# Fitting a nanobody to a Corynebacterium phosphopantetheine-binding protein

The site on this phosphopantetheine-binding protein from Corynebacterium poses a problem of mixed chemistry. Its helices expose leucine, valine and phenylalanine side chains close to acidic and other polar groups. A binder has to cover the greasy surface without stranding those polar neighbours away from water.

Target sequence: MTEENAVNNHTNEPQLTRESMKAGVGKIMNIPADQVEENESLVDQGLDSLRLVTLIEEWRTDGADIDFHAFLEADTLNEWYELLHI

Starting nanobody: QVQLQESGGGLVQAGGSLRLSCTASGRNFRVLLAGWFRQAPGKEREFVATVLFGTGTTDYADSVKGRFTISRDNAKNTVYLQMNSLKPEDTAVYYCAAWIQDLGNPSRADWYWGQGTQVTVSS

Residues are numbered sequentially along each chain, with no antibody numbering scheme. Nothing here is measured in a lab: every structure and every outcome is a computed prediction.

At the start, the nanobody's CDR1 loop lies against target S49, F68, H69 and L72. Its framework and CDR2 meet target D48, S49 and L50, while CDR3 reaches across target V53, E57 and F68. Each round mutates the running best, beginning with this design.

Round 1. With W to F at position 99, in CDR3, predicted affinity stands far above that of the starting design. Binder W99 packs against target V53, I56, E57, F68 and L72 and hydrogen bonds to E57. Phenylalanine keeps only the packing with V53, E57 and F68, but in CDR2, binder L52 now meets target L72 and binder T57 meets target V43. The smaller ring may let the whole nanobody settle more snugly, outweighing the lost hydrogen bond. This variant becomes the running best.

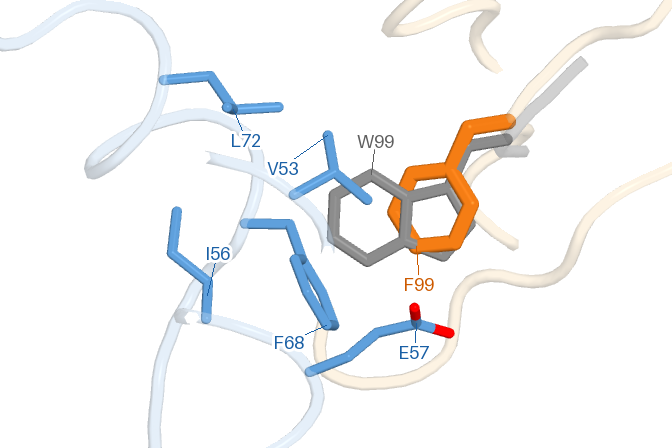
W to F at position 99, with the old side chain gray, the new one orange, and target V53, I56, E57, F68 and L72 blue. Throughout, dashed lines are the polar contacts of just the one model drawn; some don't hold up in repeat predictions, and the text doesn't count them.

Round 2. Changing T to M at position 57, in CDR2, gives predicted parity. Threonine rests against target V43, and the longer methionine keeps that contact while reaching target D48. A greasy, flexible chain probably earns little from touching a carboxylate. The running best keeps threonine.

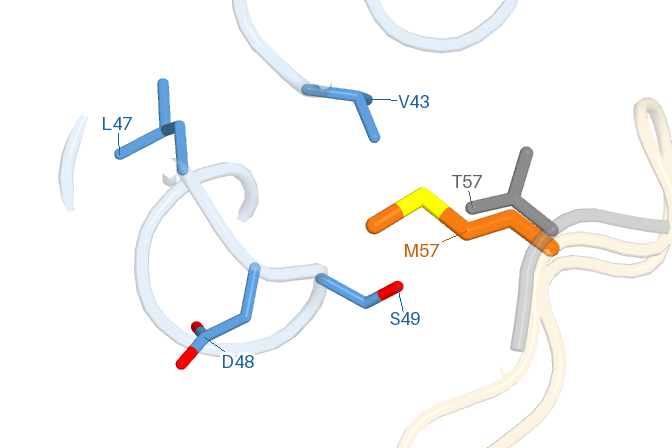
T to M at position 57, with target V43, L47, D48 and S49.

Round 3. The mutant with R to N at position 30, in CDR1, looks like a large step backward in predicted affinity. Arginine lies against target H69, whereas the asparagine variant cannot be placed on the target with confidence. Asparagine may be too short and polar to cover the histidine ring as arginine can. Arginine stays.

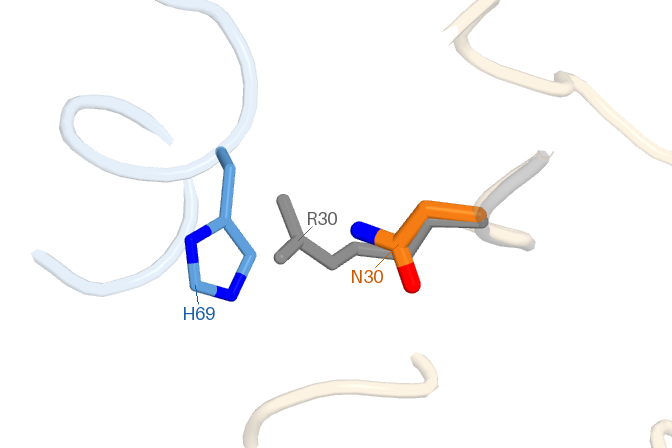
R to N at position 30, laid onto the earlier pose beside target H69.

Round 4. Next comes Q to Y at position 101, in CDR3, and predicted affinity worsens sharply. Glutamine hydrogen bonds to D67, in a target loop, and with tyrosine no reliable binding pose emerges. Tyrosine can also donate a hydrogen bond, but its rigid ring probably cannot put the donor in the same place. The mutation is dropped.

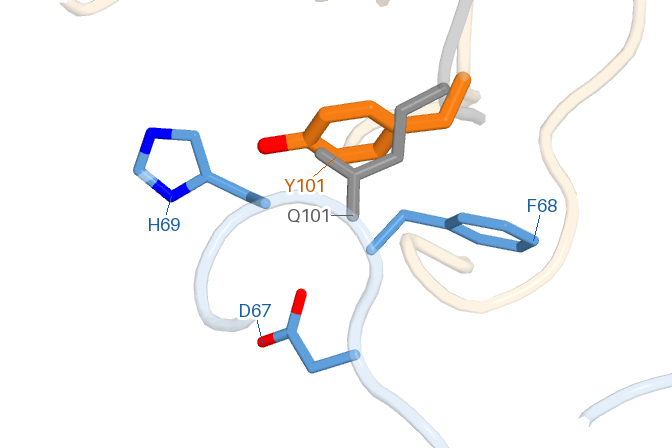
Q to Y at position 101, laid onto the earlier pose near target D67, F68 and H69.

Round 5. For Q to M at position 101, the prediction in a word is worse, and by a wide margin. Methionine resembles glutamine in size and flexibility but has no donor for target D67, and the pose again becomes uncertain. Together with round 4, this suggests that the position needs both a slim shape and a polar tip. Glutamine is retained.

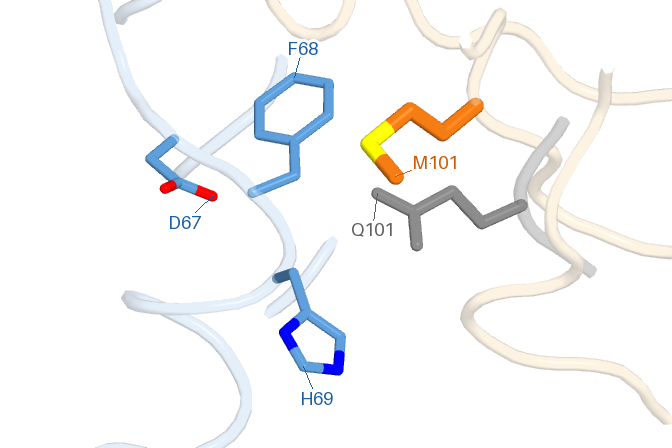
Q to M at position 101, with target D67, F68 and H69.

Round 6. After F to S at position 99, modelled affinity falls far below that of the running best. The ring that covers target V53, E57 and F68 gives way to a small hydroxyl group, and no dependable complex is predicted. Although shrinking tryptophan helps in round 1, serine likely leaves a hollow in the middle of the interface. Phenylalanine stays.

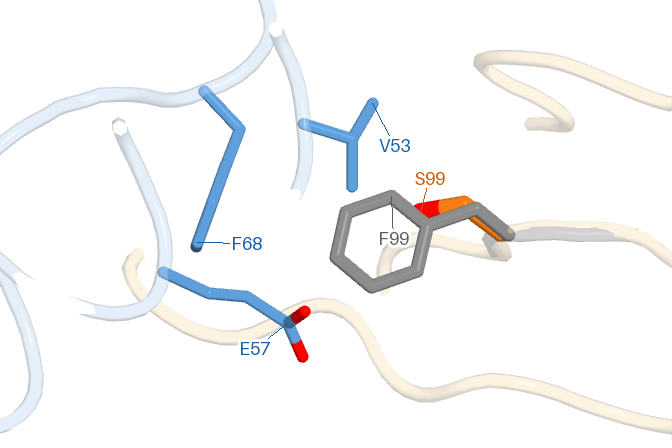
F to S at position 99, laid onto the earlier pose against target V53, E57 and F68.

Round 7. The variant with N to M at position 105, in CDR3, shows a large predicted loss. Asparagine has no consistent contact with the target, yet replacing it leaves the binding pose in doubt. The contacts do not explain this, though asparagine often stabilizes turns and may help shape the loop. The running best is unchanged.

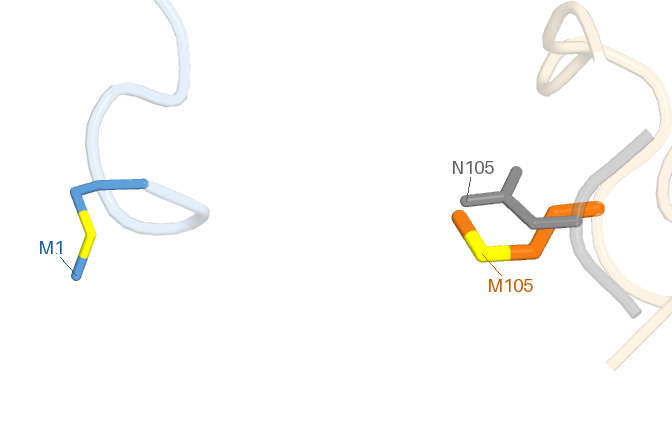
N to M at position 105, with target M1.

Round 8. Pairing L to S at position 33 with P to N at position 106 looks like a major setback for predicted binding. Binder L33, in CDR1, packs against target S49, and binder P106, in CDR3, just grazes target D67 and F68. The double mutant has no trustworthy pose. Lost packing or a looser loop could be responsible, and the two cannot be separated here. Neither mutation is kept.

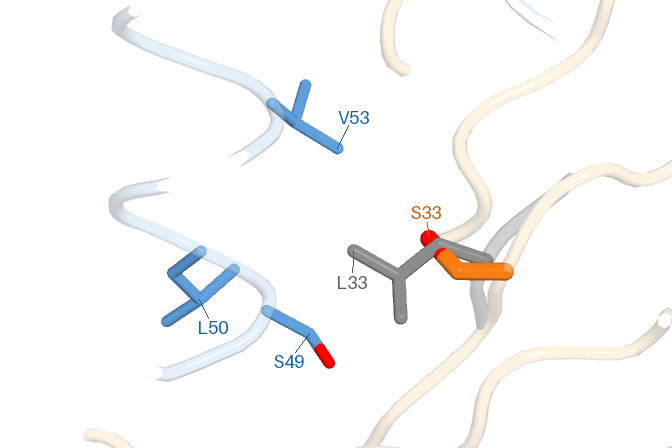
L to S at position 33, laid onto the earlier pose near target S49, L50 and V53.

Round 9. With G to H at position 54 and P to A at position 106, predicted affinity is roughly maintained. In CDR2, glycine only brushes target E73, while histidine packs against it and forms a hydrogen bond. Alanine settles against target D67, and binder S107 gains a hydrogen bond to the backbone of target I66. However, binder T57 loses target V43, and binder D110 comes close to the like charge of target E57. The gains and costs may cancel, and the pair is not carried forward.

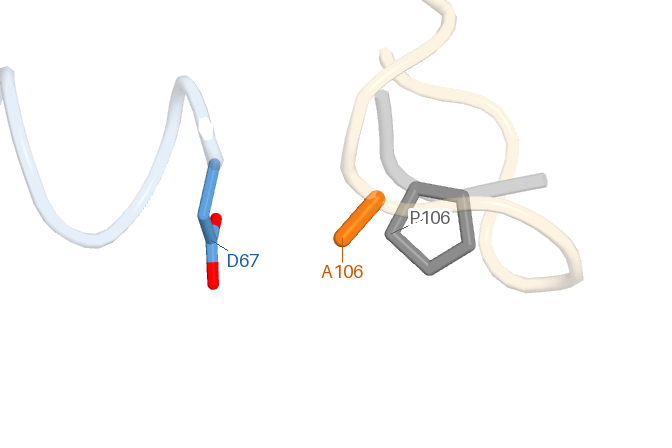
P to A at position 106, with target D67.

Round 10. For R to L at position 30 together with D to N at position 59, the predicted verdict is plainly worse. Leucine still lies against target H69. In CDR2, asparagine reproduces aspartate's packing on target D48 and its hydrogen bonds to the side chain and backbone of target S49. Binder W111 even gains contact with target V53, so the contacts do not account for the decline. Each mutation removes a charge, which might matter, but neither is tested alone. Both are discarded.

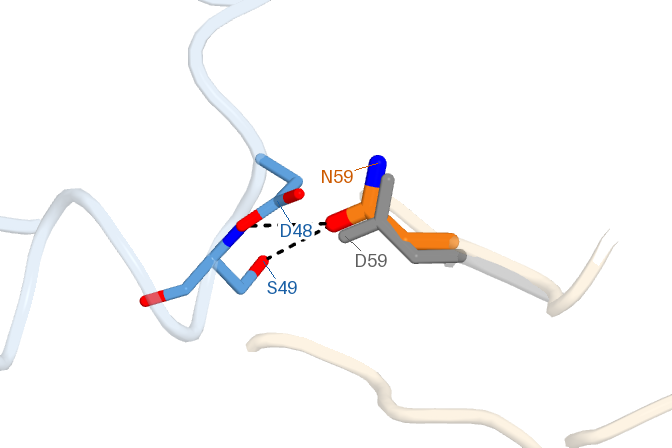
D to N at position 59, with target D48 and S49.

Round 11. T to H at position 50, in CDR2, puts computed affinity far beneath that of the running best. Threonine packs against target L50, as does the binder's framework residue F47. With histidine the complex cannot be modelled convincingly, perhaps because a larger polar ring crowds the space around that leucine. Threonine remains.

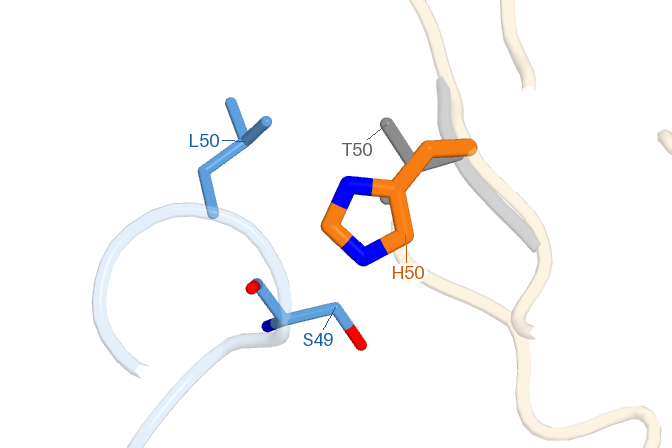
T to H at position 50, laid onto the earlier pose beside target S49 and L50.

Round 12. Combining N to V at position 105 with S to I at position 107 brings a steep predicted loss. Binder N105 has no stable target contact, but binder S107 makes a backbone hydrogen bond to target R60. No convincing pose survives the change. Both new side chains are greasy and branch near the backbone, which could distort CDR3. Round 7 makes position 105 a suspect without clearing position 107. The pair is dropped.

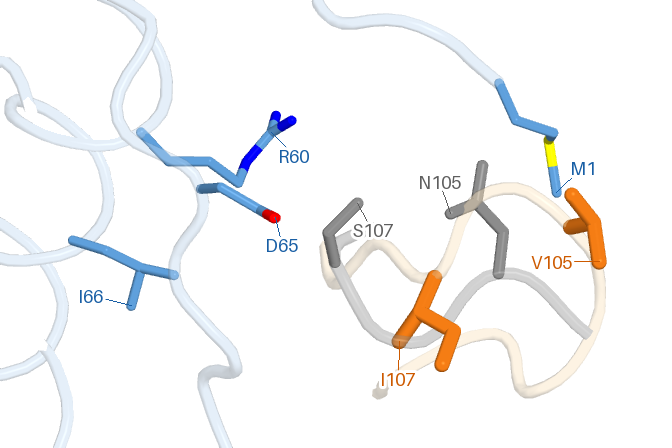
N to V at position 105 and S to I at position 107, laid onto the earlier pose with target M1, R60, D65 and I66.

Round 13. The mutant with L to I at position 32, in CDR1, looks much weaker in the prediction. Leucine touches target F68, H69 and L72, while isoleucine keeps only L72. The effect spreads: binder F47 and T50 lose target L50, and binder T57 loses target V43. These side chains are isomers, so shape is the likely cause, with the shifted branch unseating the nanobody. Leucine stays.

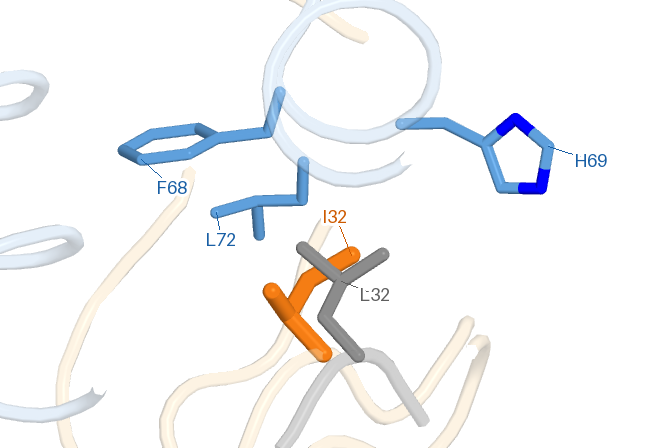
L to I at position 32, with target F68, H69 and L72.

Round 14. The mutation is L to F at position 52, in CDR2, and expected affinity worsens greatly. The binder's leucine fits against target S49 and L72, whereas the phenylalanine variant finds no well-defined pose. The space may suit an aliphatic side chain but be too tight for a ring. The running best keeps leucine.

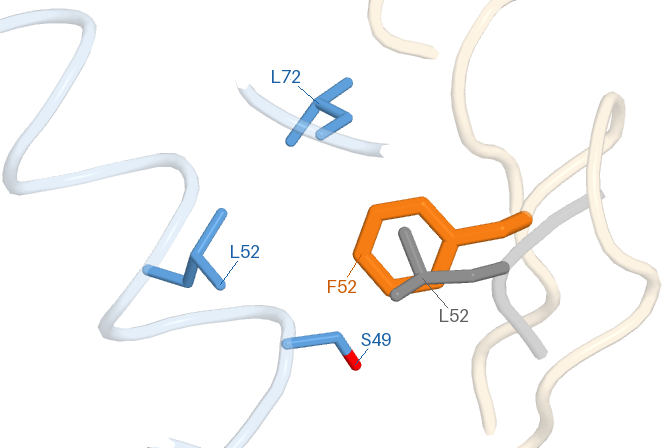
L to F at binder position 52, with target S49, L52 and L72.

Round 15. For T to Y at position 57, the one-word prediction is better, and clearly so. Tyrosine packs against target V43 just as threonine does, so no new partner explains the gain. A broad, rigid ring may cover the valine more effectively than either threonine or the flexible methionine of round 2. This variant becomes the running best.

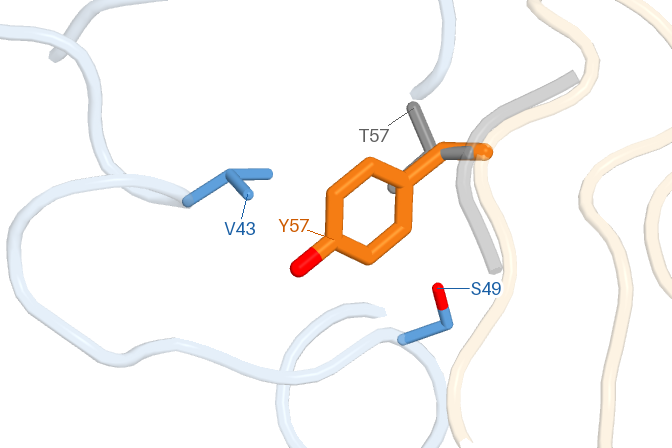
T to Y at position 57, with target V43 and S49.

Round 16. With S to T at position 107, predicted affinity stands about level with that of the running best. The backbone hydrogen bond to target R60 persists, and threonine adds packing against target I66. There seems to be room for an extra methyl group but little reward for it. Serine is retained.

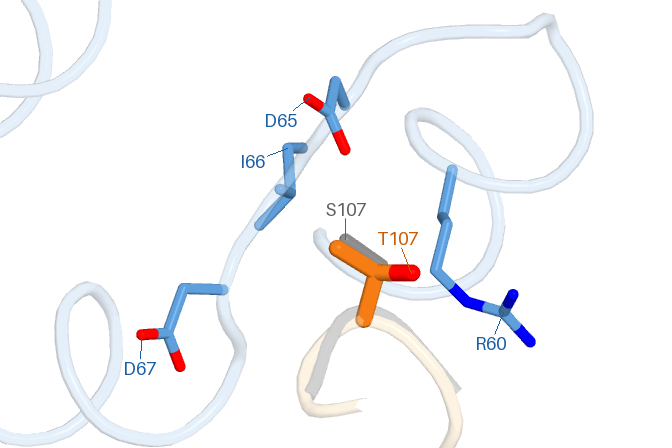
S to T at position 107, with target R60, D65, I66 and D67.

Round 17. L to P at position 103 with R to D at position 108, both in CDR3, yields a clear predicted gain. Neither original residue touches the target consistently, nor does the proline, and the aspartate only skims target R60. Their neighbours engage more closely: binder P106 packs against target D67, and binder P106 and S107 form backbone-to-backbone hydrogen bonds with target F68 and I66, respectively. Proline may stiffen the loop, and aspartate may sit more comfortably than arginine near the positive R60, but the credit cannot be divided. Both mutations enter the running best.

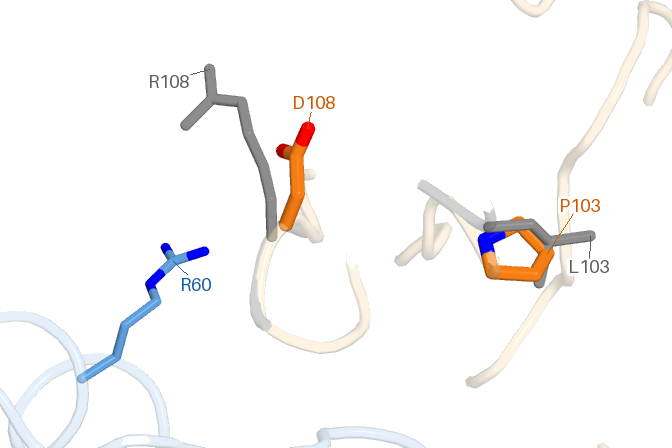
L to P at position 103 and R to D at position 108, with target R60.

Round 18. D to G at position 59 with F to M at position 99 looks like a long step backward for predicted affinity. Glycine loses the packing on target D48 and keeps only a backbone hydrogen bond to target S49. Methionine touches target V53 and F68 but not E57. Binder L33 gains target V53, and binder T50 picks up hydrogen bonds to target S49. However, the CDR3 backbone bonds to target I66 and F68 disappear, as does the contact between binder W111 and target V53. The nanobody appears to shift at CDR3's expense, though either mutation could be the cause. Neither is kept.

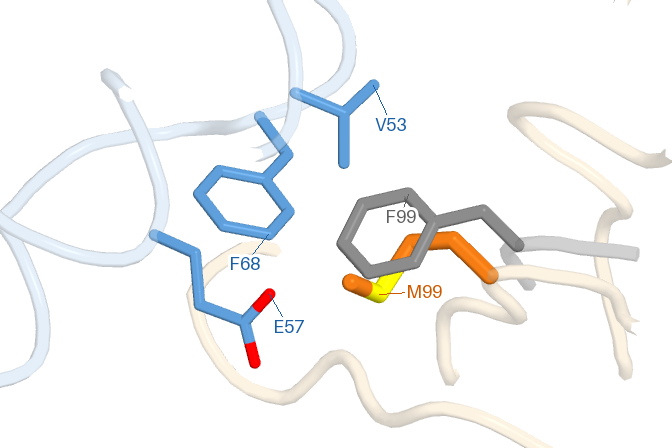
F to M at position 99, with target V53, E57 and F68.

The best design overall comes from round 17 and carries W to F at position 99, T to Y at position 57, L to P at position 103 and R to D at position 108. Its interface is modelled with confidence, and it is predicted to bind far better than the starting nanobody.

Final nanobody: QVQLQESGGGLVQAGGSLRLSCTASGRNFRVLLAGWFRQAPGKEREFVATVLFGTGYTDYADSVKGRFTISRDNAKNTVYLQMNSLKPEDTAVYYCAAFIQDPGNPSDADWYWGQGTQVTVSS

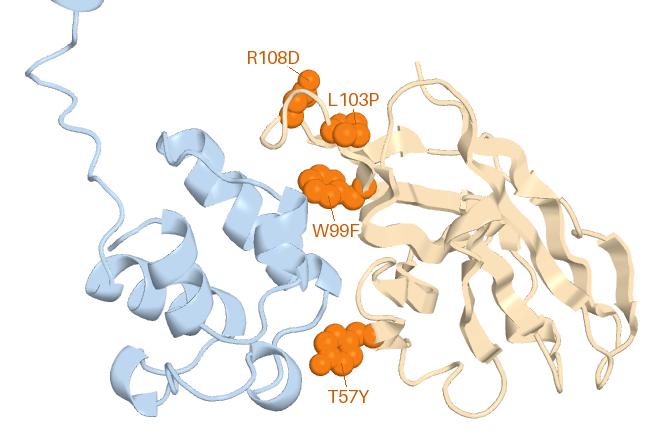
The final complex, with the target pale blue, the binder pale orange, and side chains that differ from the start shown as orange spheres.

For this target, the predictions favor closely fitted nonpolar side chains over the helices. Binder position 99 does best with phenylalanine against target V53 and F68, and position 57 with tyrosine against target V43. Leucines at binder positions 32 and 52 suit the surface around target L72. A compact threonine at binder position 50 joins binder F37, F47 and W111 around target L50.

At the polar margins, the predictions favor glutamine at binder position 101 for target D67 and arginine at position 30 over target H69. Aspartate at position 59, facing target S49, is worth keeping, although it is never changed alone. They also favor a CDR3 whose backbone can pair with target I66 and F68, as seen with binder P103 and D108 together and N105 left in place.

The predictions argue against added bulk at binder positions 50 and 52, altered branching at 32, a tiny side chain at 99, and greasy replacements at 101 or 105. On this surface, an extra contact alone is a poor guide to predicted affinity, and what seems to count is how well the whole binder sits afterward.